Mutating an antibody against the archaeal UPF0235 protein IH630_05350

The starting design is an antibody Fv whose heavy chain (HC) and light chain (LC) meet around a short loop of the target, UPF0235 protein IH630_05350, and spread over the neighbouring surface.

Target: MPRARDGYTQPTTGGCLIWIDASPGASKTETTGVNQWRKALQIKIAAQPKEGEANEELVRFISEALSIPRKGIEIVSGHRSSSKVIMVPMTEERVLRIFGE

Starting design: VH: EVQLQESGPSLVKPSQTLSLTCSVTGDSVSDLVGSWIRKFPGNKLEYMGYITVDGATVYHPSLKSRISITRDTSKNQYYLQLNSVTTEDTATYYCASNNLSVWGAGTTVTVSS VL: DIVLTQSPATLSVTPGDSVSLSCRASQSVNSLLHWYQQKSHESPRLLIKYASTLESGIPSRFSGSGSGTDFTLSINSVETEDFGMYFCQQTLYWLLTFGGGTKLEIK

Modelled complex:
């Protein structure tokens, strides 16, 4: 049986899944902590929640923070939701080093 | 647009080392995840392992003792090395990137005395 | 290990028929289930990622559905170019697995 994840990440083939609670409409895009109940990384998004603008800004932020190309980042679920799952082409260890445990 | 092409020997003797090269054009291997997959006779596919954008490697547990995946960013190539081959390693070998959305053409390797 | 069981093993159809191919996982893979086509003497081609997302450049007659353990690839009005092997693949668990494949062949 696979184990339930302990935090906001899970290793997967080719990279790592990241659970995100996104809050659009902020003045600056930044991480604001980990939601311990949902086991999700909280991110304020400097974009409005319309026409995919928030998703594009989220991908830009992750690309910059992890130093990976935008094309390597995929939204797995939650395209129209504040609760999102993304896939990044990096190890879980590297992701946790950058965003914290 | 990313393109991949495998190269290497088509015949390897048992107990030898199989060495394959994946040449990449259209993007840098430092920005891609490089994967190796093989298809056995009978159409069974096996994911052998991969190398991440930051250079970390992950291998199938059954192969871990004898597989090595590497890359050379100046030549823009991935490499597969599989030691101590047996006839059970006869397969078509593929390299792939972008979460297996782009595949090379494949190269058939026969392990036979 | 996660086992992916594809059924049927072979599906014989006439061009113009609509078909569904099944992939069943031995435990939940959420939506991290992907579909590939492989024709003779060609490399695999990604069709559907994350259960239902059509890959760019893939005709709209292909669609995917399901989550958890039961997944379906549907082809609406099969064309002659669609005959070949179809594989499902899961990526949720580190040990990536492929299904055994379904051969789509002309009747």

All structures and binding outcomes here are computer predictions, not measurements. Numbering runs sequentially along each chain; antibody residues are marked HC or LC, and unmarked ones belong to the target.

The target's Thr12 to Gly14 loop lies between HC Tyr50 and the third LC binding loop, CDR-L3. HC Val53 and HC Asp54 rest on Pro89 and Met90, LC Tyr50 covers Glu74 and Val76, and HC Asp27 forms a salt bridge with Lys71.

1. Problem: LC Thr91 hydrogen-bonds to Thr12 and Thr13, and both it and LC Leu96 lean on Thr13. What happens with serine in place of LC Thr91 and alanine in place of LC Leu96? Solution: Predicted binding is much stronger, and both mutations are kept. Each new residue hydrogen-bonds to Thr13 through its backbone. Smaller side chains may let the target loop settle against CDR-L3, though their separate contributions are unknown.

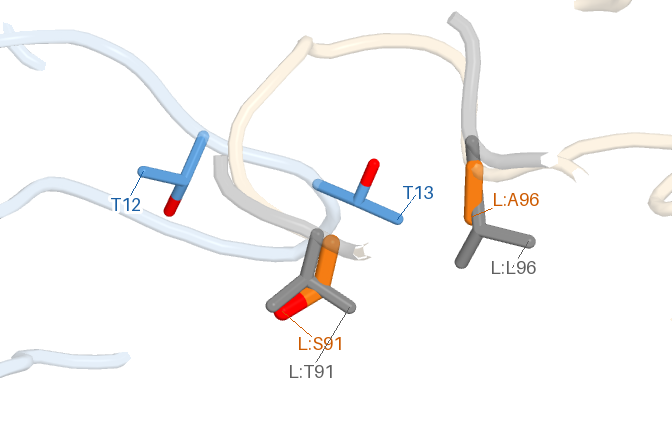
Serine at LC 91 and alanine at LC 96, with old side chains gray, new ones orange, and target Thr12 and Thr13 blue. Here and below, any dashes link polar atoms that lie close in one sampled model; only those that persist from model to model count as bonds in the text.

2. Problem: HC Ala56 grazes Thr91, while LC Leu92 only brushes Gln10, Pro11, Thr12 and Leu17. What about glycine in place of HC Ala56 and tyrosine in place of LC Leu92? Solution: The pair is expected to enhance affinity and is carried forward. The tyrosine lies against Gln10 and Leu17, its backbone bonding to Gln10 and Thr12. The glycine stays marginal, but nearby HC Asp54 gains a bond to Thr91's backbone, so either mutation could contribute.

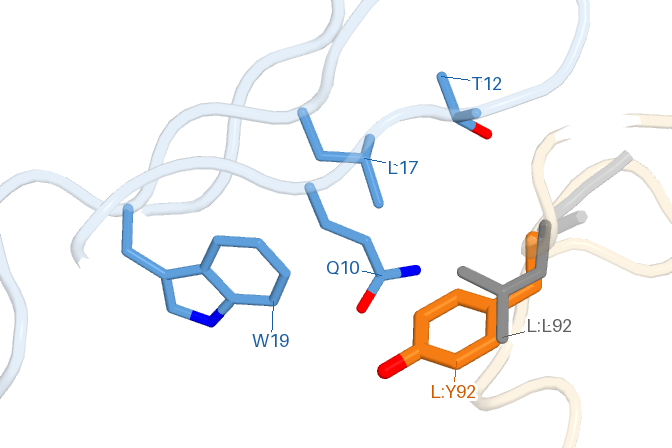
Tyrosine in place of LC Leu92, with Gln10, Thr12, Leu17 and Trp19.

3. Problem: HC Tyr50 covers Thr13 and Gly14 and bonds to the Thr12 and Gly14 backbone; LC Tyr93 touches Pro2 and bonds to Thr13. How do lysine in place of HC Tyr50 and isoleucine in place of LC Tyr93 fare? Solution: Predicted binding is weaker than for the best design so far. Isoleucine preserves its position's contacts. Lysine bonds to the loop backbone but loses the ring's packing, the likelier cost.

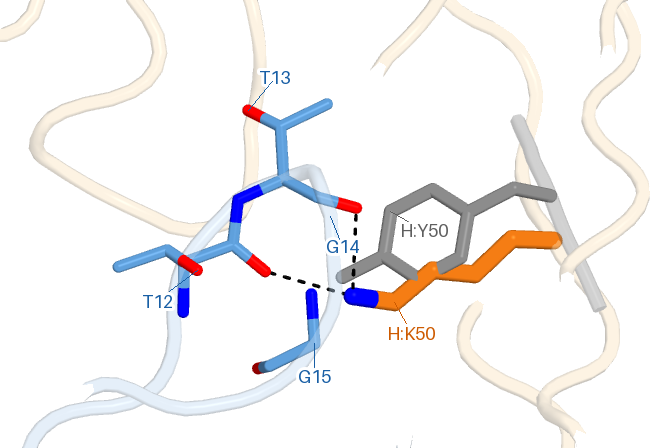
Lysine in place of HC Tyr50, beside Thr12 to Gly15.

4. Problem: HC Asp27 pairs with Lys71, and LC Tyr50 bonds to Glu74 while covering it and Val76. What follows from glutamine in place of HC Asp27 and asparagine in place of LC Tyr50? Solution: Predicted binding is about the same, and neither is kept. The amides hydrogen-bond to Lys71 and Glu74 respectively, suggesting that the charge and ring are dispensable.

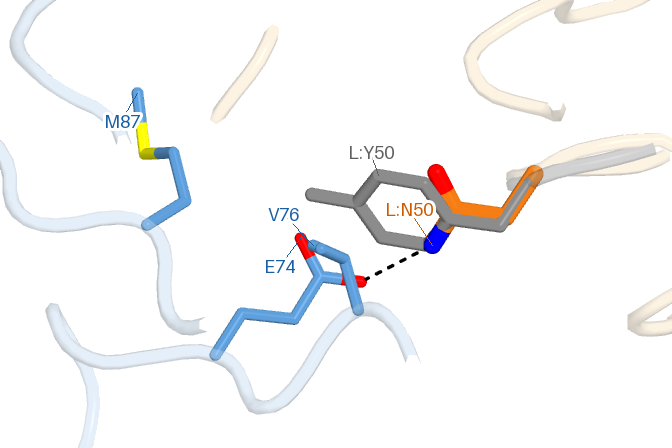
Asparagine in place of LC Tyr50, with Glu74, Val76 and Met87.

5. Problem: HC Asp31 rests on Pro69, and LC Leu95 hardly reaches Thr13. What do glutamate in place of HC Asp31 and lysine in place of LC Leu95 do? Solution: They are expected to reduce affinity. Glutamate adds a salt bridge to Lys71, but HC Tyr50 loses its bond to Gly14 and LC Ser91 its bond to Thr12. A looser hold on the central loop may outweigh the new charge pair.

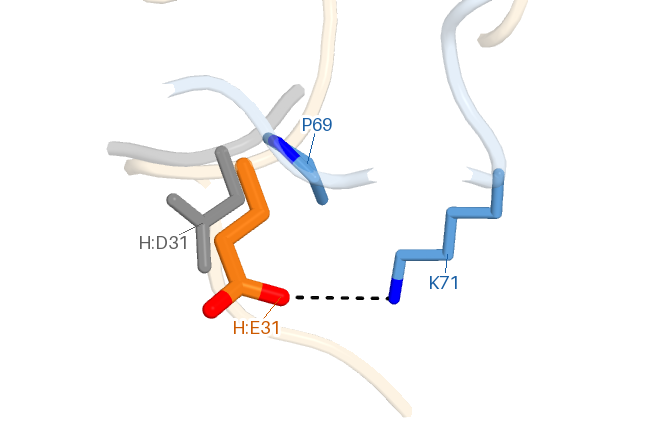
Glutamate in place of HC Asp31, with Pro69 and Lys71.

6. Problem: HC Tyr50 holds the central loop, and LC Tyr92 lies on Gln10 and Leu17. What comes of asparagine in place of HC Tyr50 and alanine in place of LC Tyr92? Solution: Predicted binding is weaker. Asparagine scarcely reaches Thr13 and Gly14, and alanine keeps only a backbone bond to Gln10. Lost aromatic packing at either site could be responsible.

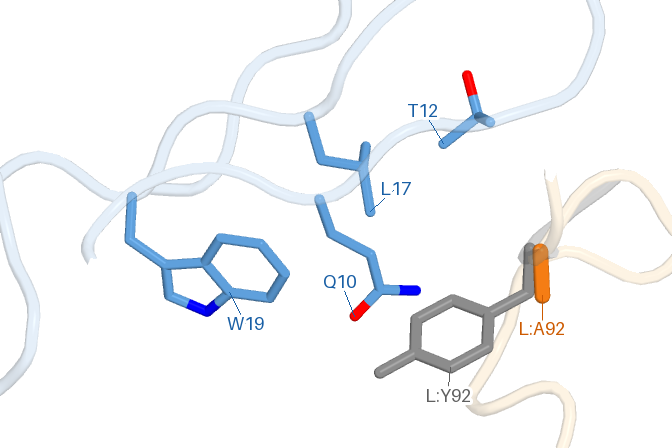
Alanine in place of LC Tyr92, with Gln10, Thr12, Leu17 and Trp19.

7. Problem: HC Asp54 touches Met90, Thr91 and Arg94 and bonds to Thr91's backbone and side chain; LC Tyr50 meets Glu74 and Val76. What about glycine in place of HC Asp54 and serine in place of LC Tyr50? Solution: This pair is expected to reduce affinity. Both small residues make only glancing contact, and CDR-L3 loses bonds to Thr12. Since trial 4 tolerates losing the LC ring, the missing aspartate is the likelier cause.

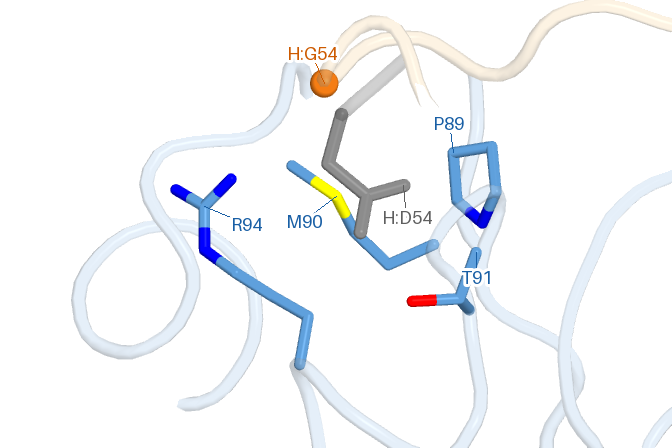
Glycine in place of HC Asp54, with Pro89, Met90, Thr91 and Arg94.

8. Problem: HC Asp31 touches Pro69, and LC Tyr92 covers Gln10 and Leu17. How does the design respond to tyrosine in place of HC Asp31 and asparagine in place of LC Tyr92? Solution: Predicted binding is essentially unchanged, so the best design so far stands. The new tyrosine still meets Pro69. Asparagine bonds to Gln10 through both backbone and side chain, perhaps offsetting the lost packing.

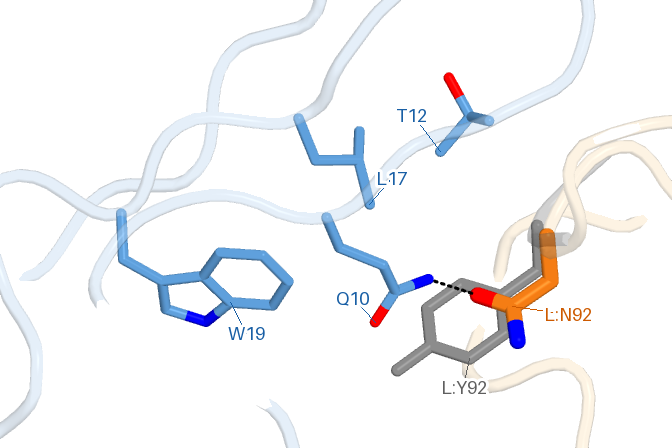
Asparagine in place of LC Tyr92, with Gln10, Thr12, Leu17 and Trp19.

9. Problem: HC Tyr50 hydrogen-bonds to Thr12 and Gly14, and LC Tyr50 to Glu74. What happens with isoleucine in place of HC Tyr50 and phenylalanine in place of LC Tyr50? Solution: Weaker binding is predicted. Those bonds all disappear; phenylalanine still covers Glu74 and Val76, while isoleucine touches only Thr13. The HC mutation probably matters more, since an aliphatic side chain cannot satisfy the loop's polar backbone.

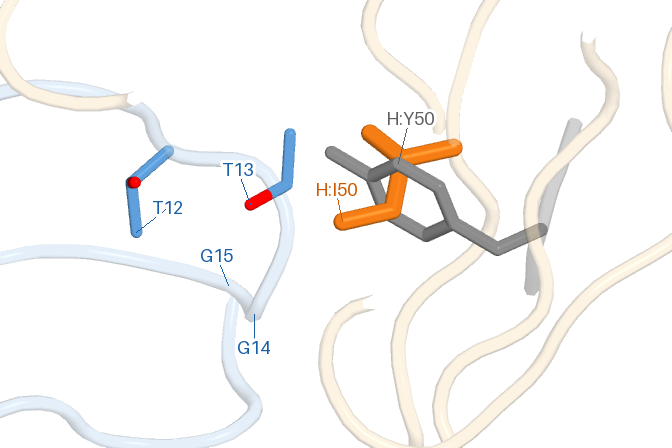
Isoleucine in place of HC Tyr50, beside Thr12 to Gly15.

10. Problem: HC Asp54 sits against Met90, Thr91 and Arg94, and LC Leu32 against Leu17 and Val76. What results from arginine in place of HC Asp54 and tyrosine in place of LC Leu32? Solution: The mutations are expected to reduce affinity sharply. The antibody docks differently, with the arginine pairing with Glu101 and the tyrosine meeting Trp37 and Arg38. Positive charge near Arg94, extra bulk near Leu17, or both may spoil the original fit.

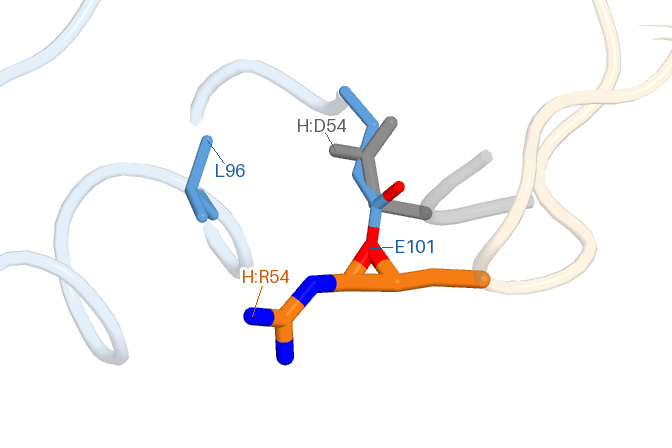
Arginine in place of HC Asp54, near target Leu96 and Glu101, with the old binder laid onto the new pose.

11. Problem: HC Tyr50 and LC Ala96 both press on Thr13 and hydrogen-bond to its loop. What about leucine in place of HC Tyr50 and serine in place of LC Ala96? Solution: Predicted binding is much weaker. Leucine touches Thr13 without bonding to the loop, and serine barely reaches it. This fits the other replacements of HC Tyr50, although the serine may add to the loss.

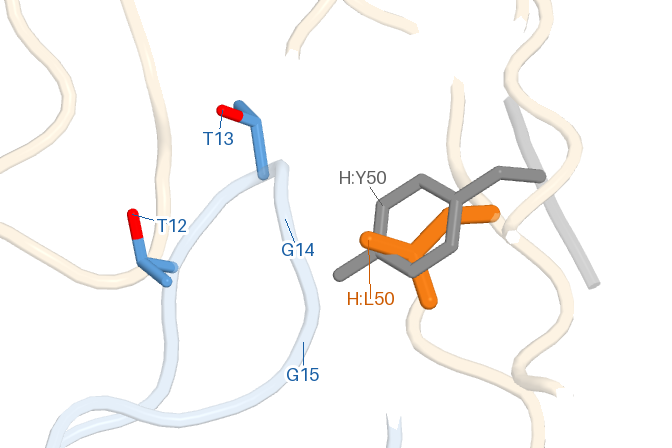
Leucine in place of HC Tyr50, beside Thr12 to Gly15.

12. Problem: HC Asn99 bonds to Glu74, and LC Ala96 sits against Thr13. How do leucine in place of HC Asn99 and leucine in place of LC Ala96 fare? Solution: They are expected to reduce affinity greatly. HC Leu99 trades Glu74 for Met87, LC Leu96 retains the Thr13 contacts, and HC Asp54 loses contacts with Thr91. The Glu74 bond also vanishes harmlessly in trial 4, so crowding at LC 96 is plausible, though the contacts do not establish it.

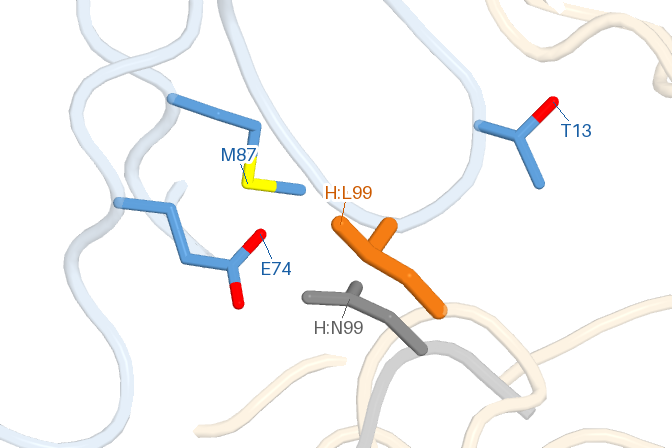
Leucine in place of HC Asn99, with Thr13, Glu74 and Met87.

13. Problem: HC Val53 touches Ile68 and Pro89, while LC Trp94 skims Pro11 to Thr13. What follows from leucine in place of HC Val53 and glutamate in place of LC Trp94? Solution: Predicted binding is stronger, making this the best design so far. Leucine keeps valine's contacts, including a backbone bond to Pro89, and reaches Pro69; glutamate settles on Pro11. Fuller coverage of the nonpolar patch or shedding a bulky, little-used ring could explain the gain.

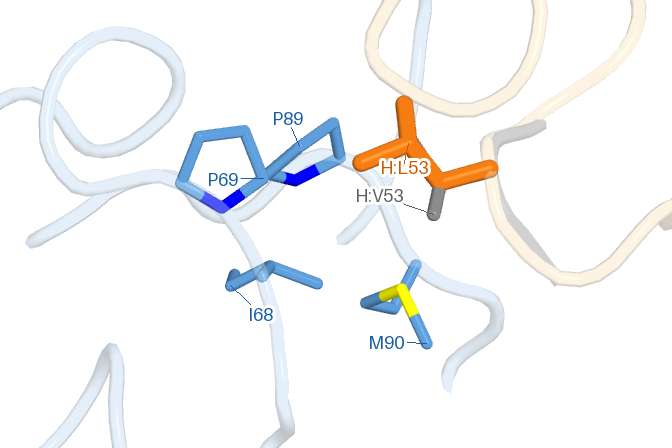
Leucine in place of HC Val53, with Ile68, Pro69, Pro89 and Met90.

14. Problem: LC Tyr50 meets Glu74 and Val76, and LC Ala96 meets Thr13. What do tryptophan in place of LC Tyr50 and serine in place of LC Ala96 do? Solution: Expected affinity holds level, and neither is kept. Tryptophan preserves the packing without the Glu74 bond, and serine adds a bond to Thr13. Serine's acceptability here suggests that losing HC Tyr50 drives the drop in trial 11.

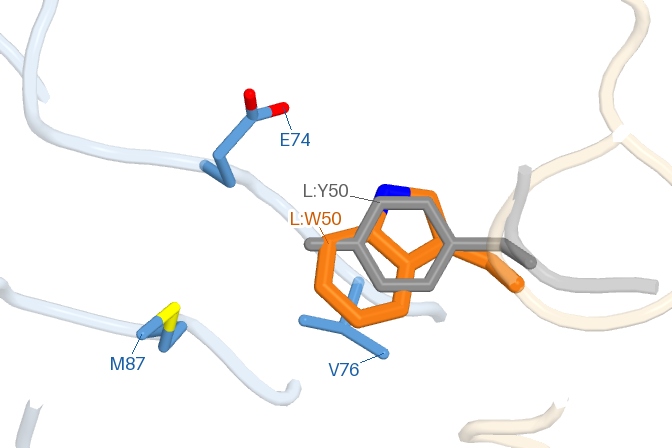
Tryptophan in place of LC Tyr50, with Glu74, Val76 and Met87.

15. Problem: HC Asp27 pairs with Lys71, and LC Tyr93 bonds to Thr13 through its backbone. What comes of methionine in place of HC Asp27 and arginine in place of LC Tyr93? Solution: Predicted binding is similar, and the pair is set aside. Methionine finds no lasting partner, and LC Tyr92 loses contact with Leu17 and its bond to Thr12. Arginine touches Pro2 and keeps the Thr13 bonds, which apparently need no particular side chain.

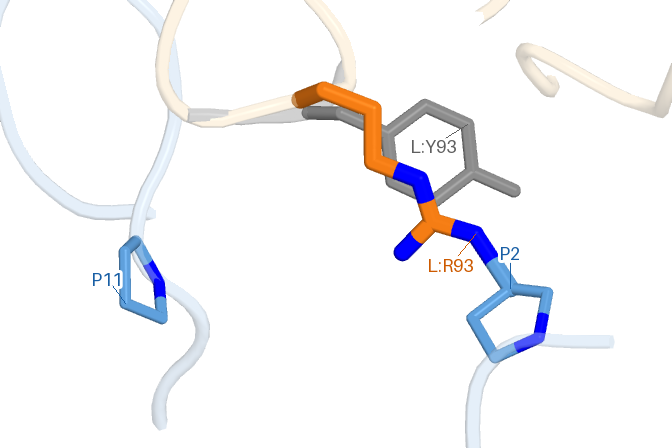
Arginine in place of LC Tyr93, with Pro2 and Pro11.

16. Problem: HC Asp27 engages Lys71, and LC Tyr50 engages Glu74 and Val76. What about tryptophan in place of HC Asp27 and serine in place of LC Tyr50? Solution: Little change in affinity is expected, and neither is adopted. Tryptophan lies on Pro69 and Lys71, while serine makes no stable contact. Both positions seem permissive, unless a gain hides a loss, which again points to losing HC Asp54 as the cost in trial 7.

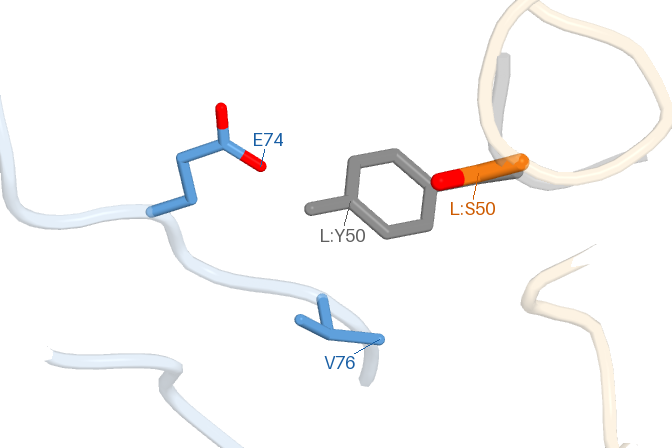
Serine in place of LC Tyr50, with Glu74 and Val76.

17. Problem: HC Leu53 covers Ile68, Pro69 and Pro89, and LC Ala96 touches Thr13. What happens with valine in place of HC Leu53 and glycine in place of LC Ala96? Solution: Predicted binding stays about level, so neither is kept. Valine rests on Pro89 and Met90, glycine gives up the packing on Thr13, and both retain their backbone bonds. This hints that LC Glu94 contributes in trial 13, though no variant isolates it.

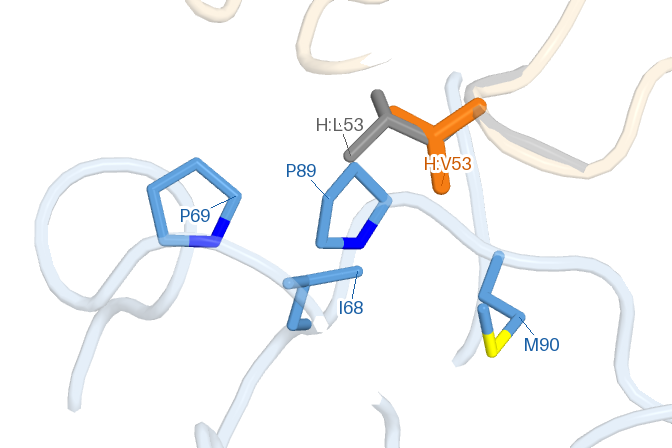
Valine in place of HC Leu53, with Ile68, Pro69, Pro89 and Met90.

The best design overall comes from trial 13 and carries HC Leu53, HC Gly56, LC Ser91, LC Tyr92, LC Glu94 and LC Ala96. Its interface is modelled with confidence, and its predicted binding is much stronger than that of the starting design.

Final design: VH: EVQLQESGPSLVKPSQTLSLTCSVTGDSVSDLVGSWIRKFPGNKLEYMGYITLDGGTVYHPSLKSRISITRDTSKNQYYLQLNSVTTEDTATYYCASNNLSVWGAGTTVTVSS VL: DIVLTQSPATLSVTPGDSVSLSCRASQSVNSLLHWYQQKSHESPRLLIKYASTLESGIPSRFSGSGSGTDFTLSINSVETEDFGMYFCQQSYYELATFGGGTKLEIK

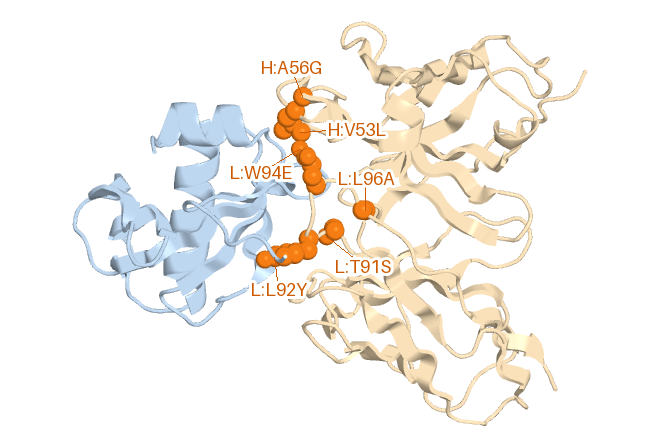
The final complex, with the target pale blue, the binder pale orange, and side chains that differ from the start as orange spheres.

What does this target want from a binder? Because the mutations come in pairs, each preference is an inference. Above all, the predictions favor a close hold on the Thr12 to Gly14 loop. On one side, HC Tyr50 supplies both a ring and hydrogen bonds. On the other, the CDR-L3 backbone does the bonding, with small residues nearby: serine at LC 91 and alanine, serine or glycine at LC 96.

Around that core, they favor tyrosine or asparagine at LC 92 to engage Gln10, aspartate at HC 54 to bond with Thr91, leucine or valine at HC 53 against Pro89, and possibly glutamate over tryptophan at LC 94. HC 27, LC 50 and LC 93 appear to tolerate quite different side chains.

The predictions argue against replacing HC Tyr50 or HC Asp54 and against restoring bulk at LC 96. They also cast doubt on tyrosine at LC 32, lysine at LC 95 and leucine at HC 99, and they do not reward an added salt bridge at the rim when bonds to the central loop are lost.